Minibinder design against a bacterial DUF1990 family protein

The target is a bacterial DUF1990 family protein, or possibly one domain of it.

Target sequence: MLIDQVLPRYDEREYHQIELRGKPTQVYESVRALDFSDSFLIRILFRLRGLPATLKSVDDLLEAGFVLVDELPGQEFVLGLIGKFWAPTAKLEKVNALRYREFNHKGYAKVAWNFAVNKTSHGLVKVSTETRIMCMDDRSRKRFRLYWRLVGFFSGLIRREMLRCLKESTKLREG

Starting binder sequence: DDDDVYLRRDRIVKADLEAKLYDGFRAPDGDDGRRRRERFAERLERAFEEALAILEDYKESGGDPEDAFDEIRALLARL

Modelled complex:
């Protein structure tokens, strides 16, 4: 998986999956074009994370500070984010893909967040999303673990809600 | 039993909060449903900001993180 190449080591990990009907390439395009604007839950959860409540799509996440680190069209894309998430004003570092990969400054954490599409059985497609967090030094790691004990619960809710939105959107296309 | 008491307390509060979130945010559409969701969202935002402040105070004071999470659990349970 691309995420194994982008961020092979991590201090924290979360994983979510769903199974859908359809062709892998069509499902991937639905993930890449995912629209979560109708989810009031996602809007509120983004505000808790200090993100604009107007984020509606993956492209909006890229404009909000995420970077597209790598992509295998039809299979997987990996978003990156760098910051001091535990700080009162969670400062994000705006980076390009190369800078994200090379980033190793103490006092920060790196996030890698993917969506991947795999065929699992005849007529079913698995869509998975994984988030990995790597803290760049021991002090940041201790601070992040307390932060994540609170925040990680909400992060999981966001991911599960995104997959639910995806499943509903693919039902509408089965017409 | 042999589970960490603190991890079990976390799980109980999280399960209760998740139930409240889905009940509140999946309520029927309409002006009344929208107002209920907005009021709960405001309470949740205030509680979350307070929880982050509790963690910041712990970091500055060097206190016991379990005392911070006792406060955070109580805060979230009142939602």
């Amino acid at each position: 998986m691309l995420i194994d190449q982008v961020l092979p080591r991590y201090d924290e990990r979360e994983y979510h999956q769903i199974e859908l009907r359809g062709k892998p390439t069509q499902v991937y395009e639905s993930v890449r074009a995912l629209d979560f604007s109708d989810s009031f839950l996602i809007r509120i959860l983004f505000r808790l994370r200090g993100l604009p409540a107007t984020l509606k799509s993956v492209d909006d996440l890229l404009e909000a500070g995420f970077v597209l680190v790598d992509e295998l069209p039809g299979q997987e894309f990996v978003l990156g984010l760098i910051g001091k998430f535990w700080a009162p004003t969670a400062k994000l570092e705006k980076v390009n893909a190369l800078r994200y990969r090379e980033f190793n400054h103490k006092g920060y954490a790196k996030v890698a967040w993917n969506f991947a599409v795999n065929k699992t059985s005849h007529g079913l497609v698995k869509v998975s999303t994984e988030t990995r967090i790597m803290c760049m030094d021991d002090r940041s790691r201790k601070r992040f673990r307390l932060y994540w004990r609170l925040v990680g619960f909400f992060s999981g809710l966001i991911r599960r809600e995104m997959l639910r939105c995806l499943k509903e959107s693919t039902k509408l296309r089965e017409g | 039993d042999d589970d960490d008491v603190y991890l079990r307390r976390d799980r109980i509060v999280k399960a209760d909060l998740e139930a409240k979130l889905y009940d509140g945010f999946r309520a029927p559409d309409g002006d009344d449903g929208r107002r209920r969701r907005e009021r709960f969202a405001e309470r949740l935002e205030r509680a979350f900001e307070e929880a982050l402040a509790i963690l910041e105070d712990y970091k500055e004071s060097g206190g016991d993180p379990e005392d911070a999470f006792d406060e955070i659990r109580a805060l979230l349970a009142r939602l």

All structures and binding changes described here are computed predictions, not laboratory measurements.

Round 1. Glu18→Leu in the binder's first helix is expected to reduce affinity sharply. Glu18 lies against target Phe153 and Leu157 and forms a salt bridge with target Arg160. Leucine only rests on Arg160, and binder Leu17 loses target Phe154. Despite the hydrophobic neighbours, this position probably needs a polar tip to face the arginine. The starting design remains the current lead.

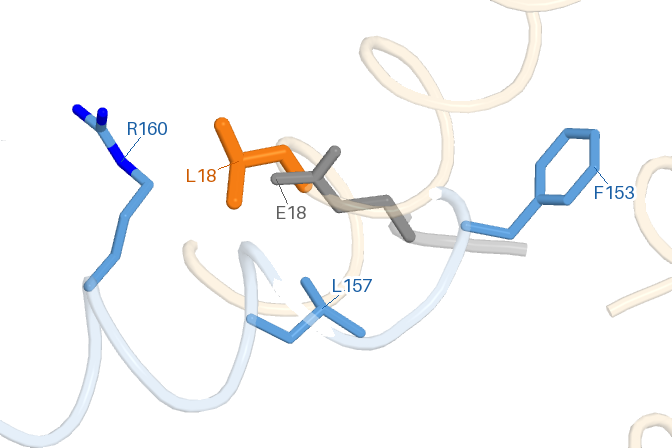
Glu18→Leu beside target Phe153, Leu157 and Arg160, with the old side chain gray, the new one orange and target residues blue. Each close-up shows one of several predicted models, with close polar atoms joined by dashes; the text goes by what most predictions agree on, which may be fewer bonds.

Round 2. With Glu18→Arg/Arg26→Gln/Arg37→His, predicted binding is greatly reduced. The binder cannot be placed reliably, so its new contacts are unknown. Previously, binder Arg37 leaned on target Phe40, while Arg26 had no stable partner. Repulsion between the new Arg18 and target Arg160 is plausible, but the changes cannot be separated. None is kept.

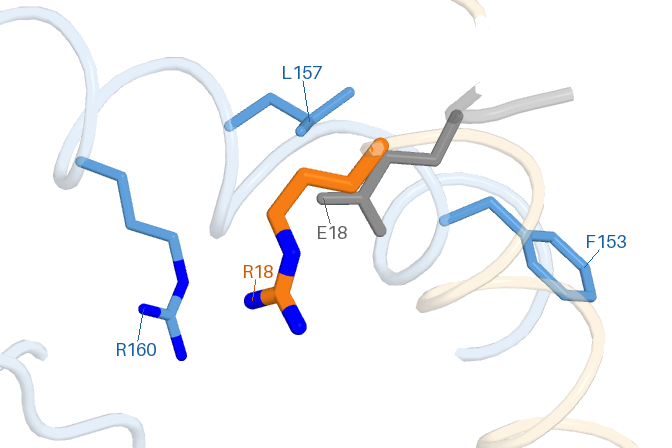
Glu18→Arg with target Phe153, Leu157 and Arg160.

Round 3. Tyr22→Phe/Glu56→Asn/Phe69→Tyr leaves predicted binding essentially unchanged. In the binder's third helix, Tyr69 keeps the old contacts with target Arg149 and Leu150 and adds hydrogen bonding to the target backbone at Leu146 and Leu150. However, binder position 22 loses target Leu41, and Asn56 only grazes target Trp86 and Pro88. Gains and losses may cancel, and the current lead stands.

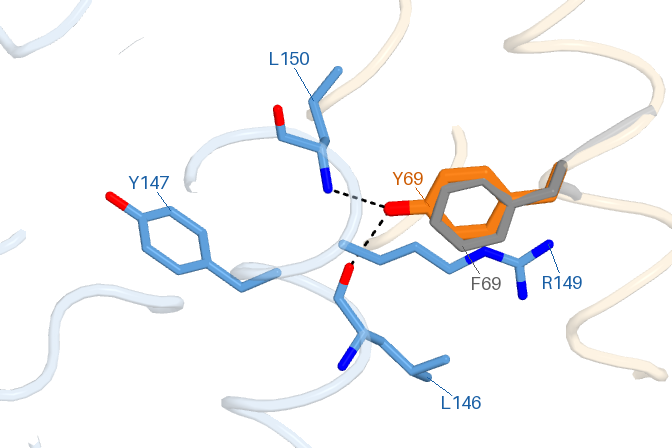
Phe69→Tyr among target Leu146, Tyr147, Arg149 and Leu150.

Round 4. Tyr6→Gly/Glu18→Gln/Lys59→Phe is expected to enhance affinity, and becomes the current lead. Binder Gln18 gives up the salt bridge but stays polar and keeps target Phe153 and Leu157, so a negative charge is evidently not essential there. In the second helix, binder Lys59 sat near the like-charged target Arg143; phenylalanine instead lies along target Arg139, Lys142 and Arg143. Replacing repulsion with packing may help, though no change is tested alone. Binder position 6 skims target Arg149 before and after.

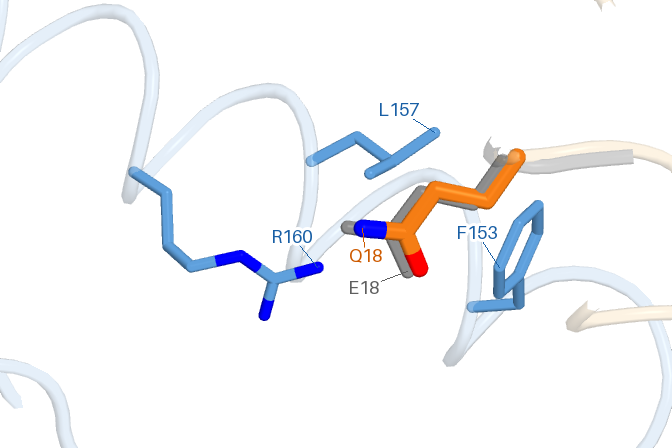
Glu18→Gln with target Phe153, Leu157 and Arg160.

Round 5. Predicted binding falls steeply with Lys14→Val/Leu52→Tyr/Leu55→Trp. Binder Val14 still meets target Phe153 but lacks the lysine's hydrogen bond to the target Arg149 backbone. Binder position 52 loses its packing on target Tyr147, which Trp55 now reaches. Meanwhile, binder Phe48 loses target Leu150 and Val151, suggesting that the larger rings disturb the second helix's fit. The set is discarded.

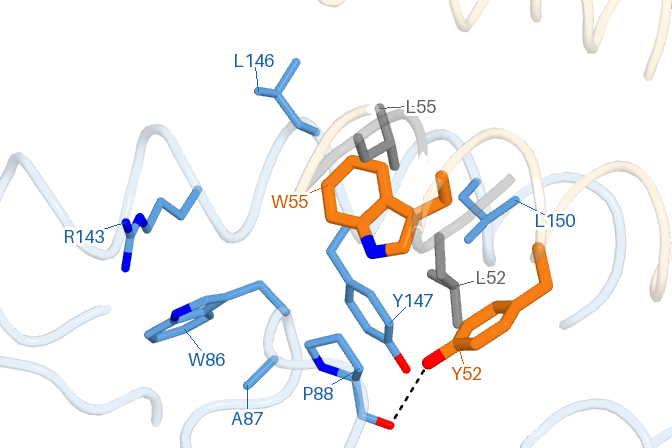
Leu55→Trp and Leu52→Tyr near target Trp86, Pro88, Leu146, Tyr147 and Leu150.

Round 6. Ile72→Val makes no appreciable difference to predicted binding and is not adopted. Either side chain, in the binder's third helix, only brushes target Leu150, so trimming a methyl group probably removes little that matters.

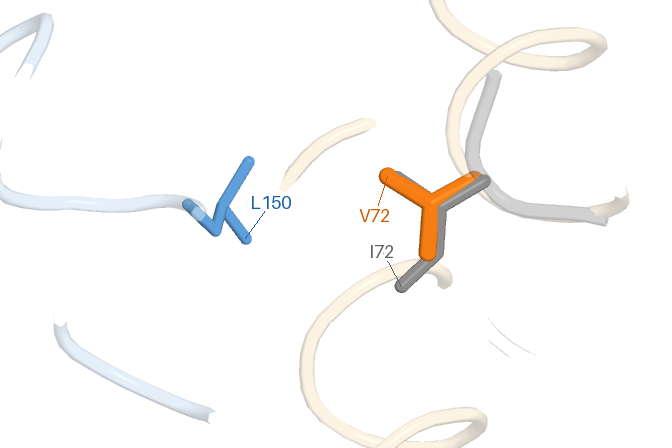
Ile72→Val next to target Leu150.

Round 7. Leu55→Phe is expected to reduce affinity, so the leucine stays. Both residues contact target Leu146 and Leu150, while the neighbouring binder Glu56 loses target Pro88. The contacts explain little, but a rigid ring may fit this spot less well than leucine does.

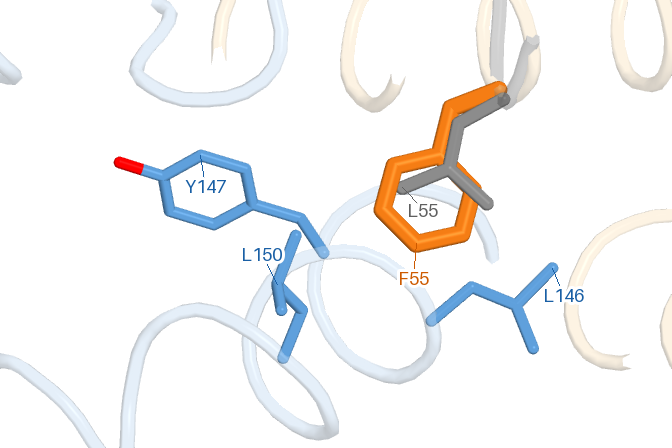
Leu55→Phe with target Leu146, Tyr147 and Leu150.

Round 8. After Leu44→Ala, predicted binding is about the same. Leu44, in the binder's second helix, sits against target Leu48 and Phe154, whereas alanine scarcely reaches Leu48. Binder Lys14 and Leu21 pick up Phe154, and Leu21 also meets target Ile44, which may compensate for the missing bulk. The current lead keeps Leu44.

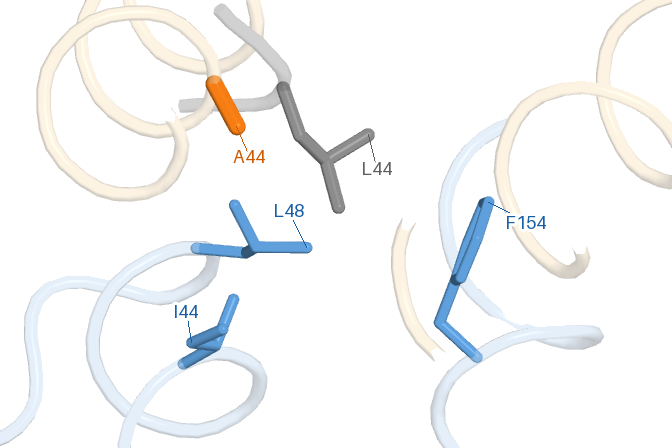
Leu44→Ala near target Ile44, Leu48 and Phe154.

Round 9. Leu52→Lys/Leu55→Met/Glu60→Asp reduces predicted binding. Binder position 52 trades target Tyr147 for Pro88, and the shorter Asp60 loses the glutamate's salt bridge with target Arg143. Binder Met55 retains target Leu146 and Leu150 and adds Tyr147. The lost ion pair or a new charge beside hydrophobic residues could be responsible, as could the methionine's fit. Nothing carries forward.

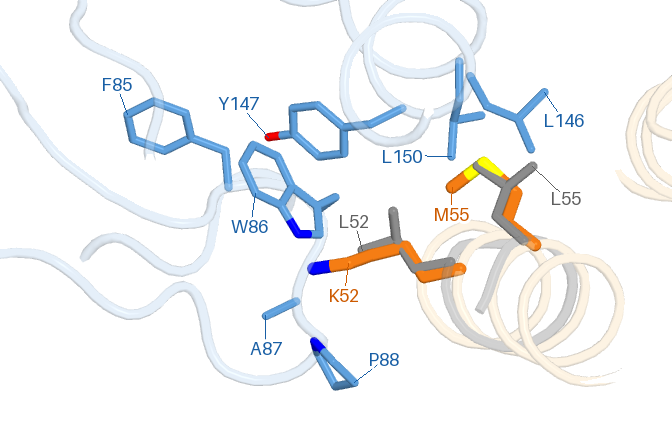
Leu52→Lys and Leu55→Met near target Trp86, Pro88, Leu146, Tyr147 and Leu150.

Round 10. Phe69→Leu is expected to lower affinity and is dropped. The binder's phenylalanine spans target Leu146, Arg149 and Leu150, but leucine misses Leu150. Binder Leu55 also loses Leu150, and binder Lys14 loses its hydrogen bond to the target backbone. A shorter, branched side chain seems to leave this patch poorly covered in the current lead.

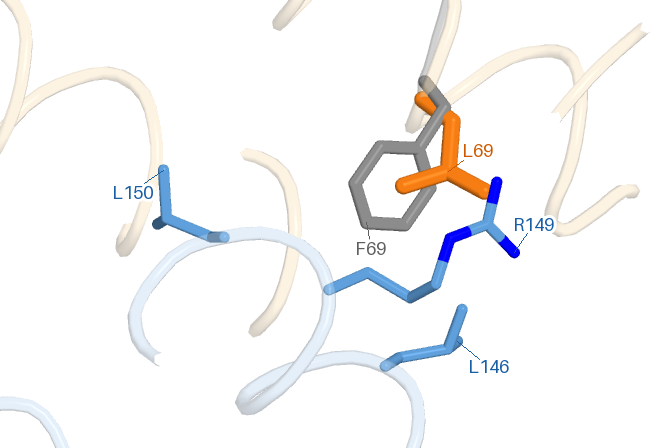
Phe69→Leu with target Leu146, Arg149 and Leu150.

Round 11. Predicted binding is improved by Lys14→Phe, which enters the current lead. The new ring in the binder's first helix cannot hydrogen-bond to the target Arg149 backbone as lysine did, but it keeps target Phe153 and adds Leu150. Burying a large nonpolar group on this hydrophobic surface appears to be worth more than the polar contact.

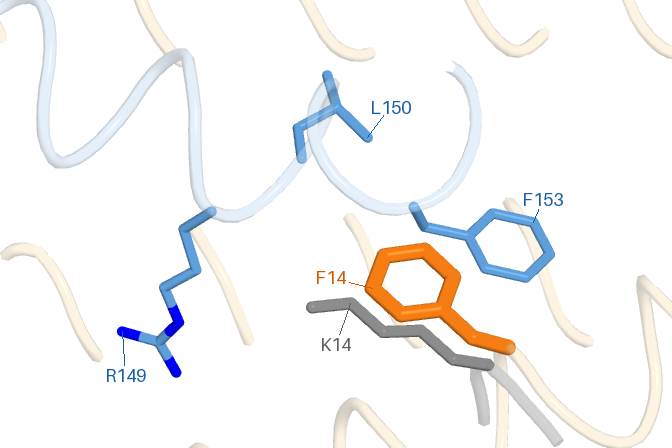
Lys14→Phe beside target Arg149, Leu150 and Phe153.

Round 12. Arg37→Lys/Leu52→Met/Phe69→Met is expected to enhance affinity, and all are carried forward. Binder Lys37 and Met52 keep their predecessors' partners, target Phe40 and Tyr147 respectively. Binder Met69 holds target Leu146 and Arg149 but releases Leu150, a loss that may be affordable with binder Phe14 there. Binder Ala51 also gains target Leu150, and binder Leu21 gains target Phe153. Flexible methionines may let the helices settle closer, but no single change can be credited.

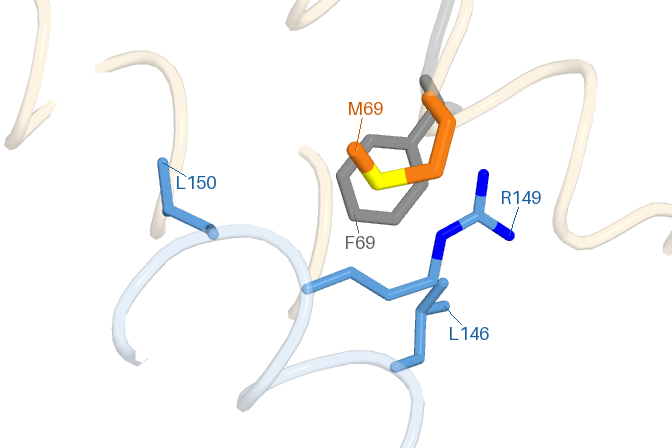
Phe69→Met with target Leu146, Arg149 and Leu150.

Round 13. With Phe14→Leu/Glu38→Gln/Phe59→Ser, predicted binding is reduced, and the current lead is retained. Binder Leu14 keeps target Phe153 but not Leu150. Of the target residues under binder Phe59, namely Trp86, Arg143 and Leu146, serine reaches only Arg143. Binder position 38 also loosens from target Phe40. Each change gives up packing, which probably adds up to the decline.

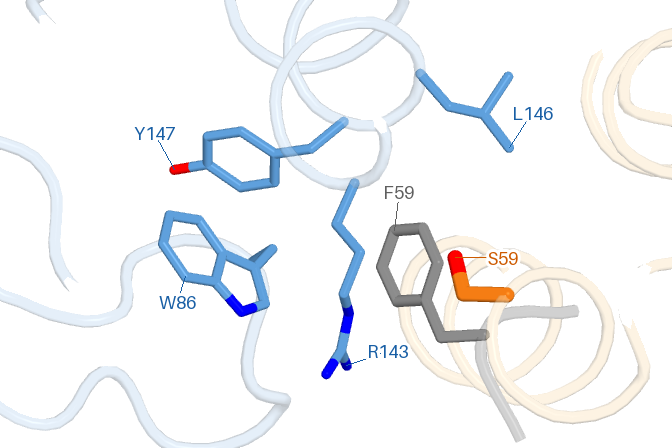
Phe59→Ser near target Trp86, Arg143, Leu146 and Tyr147.

Round 14. Glu42→Asp has no clear effect on predicted binding and is not kept. Binder Glu42 has no lasting partner, whereas Asp42 forms a salt bridge with target Arg47, as binder Glu38 now does too. Binder Glu45 already pairs with that arginine in the current lead, so further acids may add little.

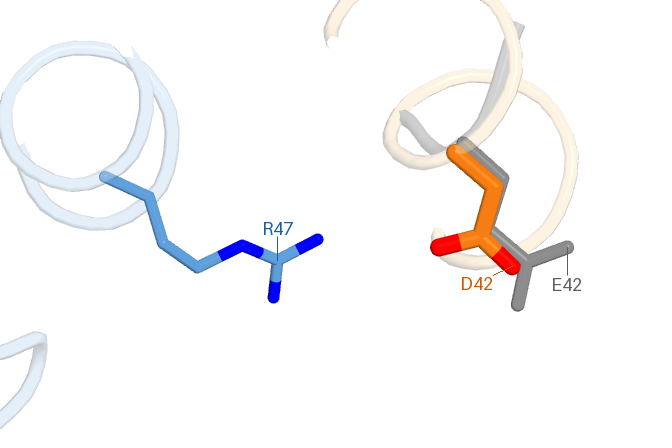
Glu42→Asp facing target Arg47.

Round 15. Val5→Glu/Arg26→Ala/Gly30→Thr leaves predicted binding much as it was. Binder positions 5 and 30 stay clear of the target. Arg26, in a binder loop, pairs with target Glu161 but also lies near target Arg164. Alanine removes both attraction and repulsion, which may offset each other. The current lead is unaltered.

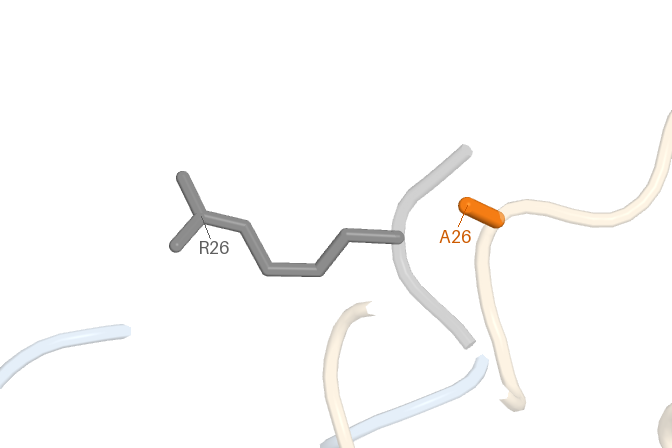
Arg26→Ala, with the old binder laid onto the new pose and no target residue close enough to draw.

Round 16. Predicted binding holds steady with Asp23→Ala/Arg34→Glu/Tyr58→His, and the set is not adopted. Binder His58 rests on target Leu146 as tyrosine did, and binder position 23 has no regular contact either way. Binder Glu34 removes a positive charge near target Arg43 without forming a salt bridge, hinting that this repulsion costs little.

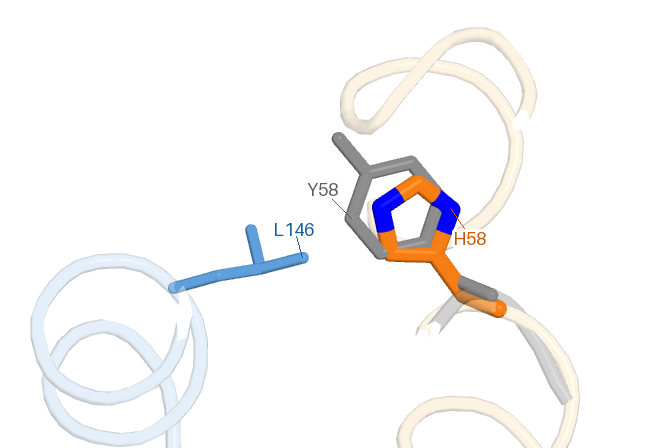
Tyr58→His against target Leu146.

Round 17. Asp10→Glu/Glu45→Leu/Arg73→Leu is expected to leave affinity roughly unchanged. Binder Glu10 preserves the salt bridge with target Arg149, and Leu73 removes a like charge beside it. Binder Leu45 keeps target Leu48 and replaces the ion pair with target Arg47 by packing along its side chain. Binder Phe14 slips off target Leu150, so benefits and costs may balance. The current lead stays.

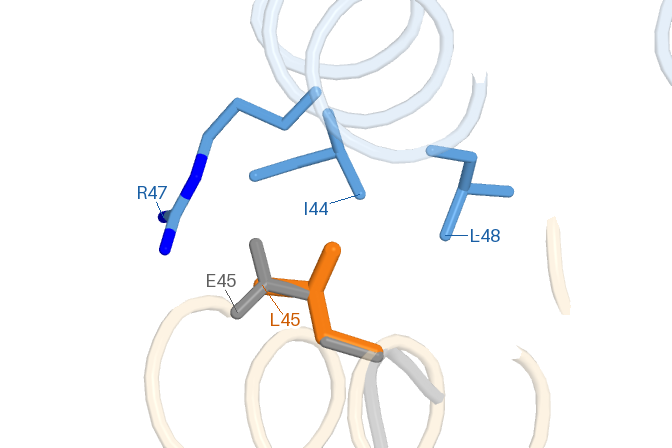
Glu45→Leu with target Ile44, Arg47 and Leu48.

Round 18. Glu56→His/Met69→Ala/Arg73→Gln is expected to reduce affinity greatly and is discarded. Binder His56 keeps target Pro88 and gains a hydrogen bond to the target Trp86 backbone, while Gln73 removes a like charge near target Arg149. Binder Ala69, however, is too short to cover target Leu146 and Arg149 as methionine did, and binder Leu7 also loses Arg149. That lost packing is the likeliest cause, although it is not isolated.

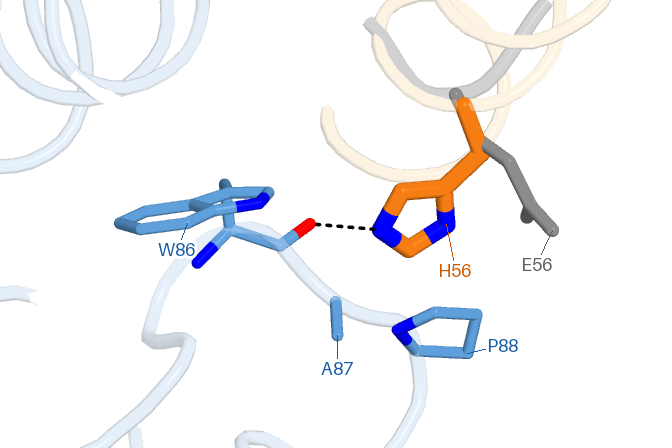
Glu56→His near target Trp86, Ala87 and Pro88.

The best design overall is the lead from round 12, carrying Tyr6→Gly/Lys14→Phe/Glu18→Gln/Arg37→Lys/Leu52→Met/Lys59→Phe/Phe69→Met. Its predicted binding is much improved over the start, and its interface is modelled with confidence.

Final binder sequence: DDDDVGLRRDRIVFADLQAKLYDGFRAPDGDDGRRRKERFAERLERAFEEAMAILEDYFESGGDPEDAMDEIRALLARL

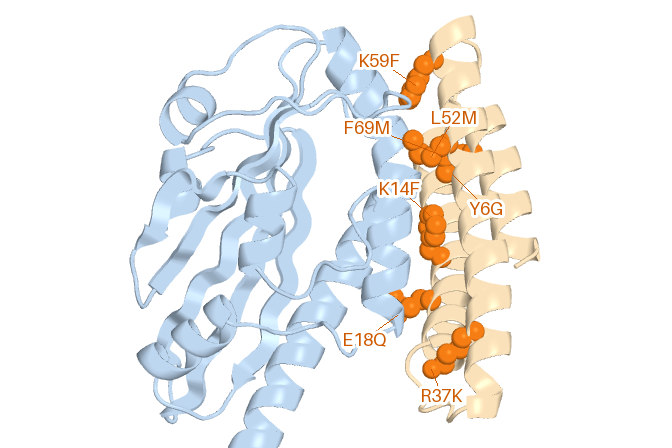
The final complex, with the target pale blue, the binder pale orange and side chains that differ from the start as orange spheres.

The predictions favor broad hydrophobic coverage of the target helix bearing Leu146, Tyr147, Leu150, Phe153 and Phe154. On the binder, Phe14 has the clearest individual support, while Leu17 and Phe48 make central contacts but were never varied. Binder position 69 appears to need a long or aromatic side chain over target Leu146 and Arg149. Leucine at binder position 55 is preferred to phenylalanine. Grouped changes also favor leucine or methionine at 52, and phenylalanine at 59 against target Trp86 and Arg143.

At the polar rim, the predictions favor glutamine or glutamate at binder position 18; in the final model, Gln18 hydrogen-bonds to target Arg160. Binder Asp10 and Glu66 pair with target Arg149, although extra salt bridges to target Arg47 bring no predicted gain. The clearest things to avoid are leucine at binder positions 18 and 69 and phenylalanine at 55. On the weaker evidence of grouped changes, the predictions also disfavor arginine at 18, tyrosine or lysine at 52, tryptophan at 55, and small side chains at 14, 59 and 69.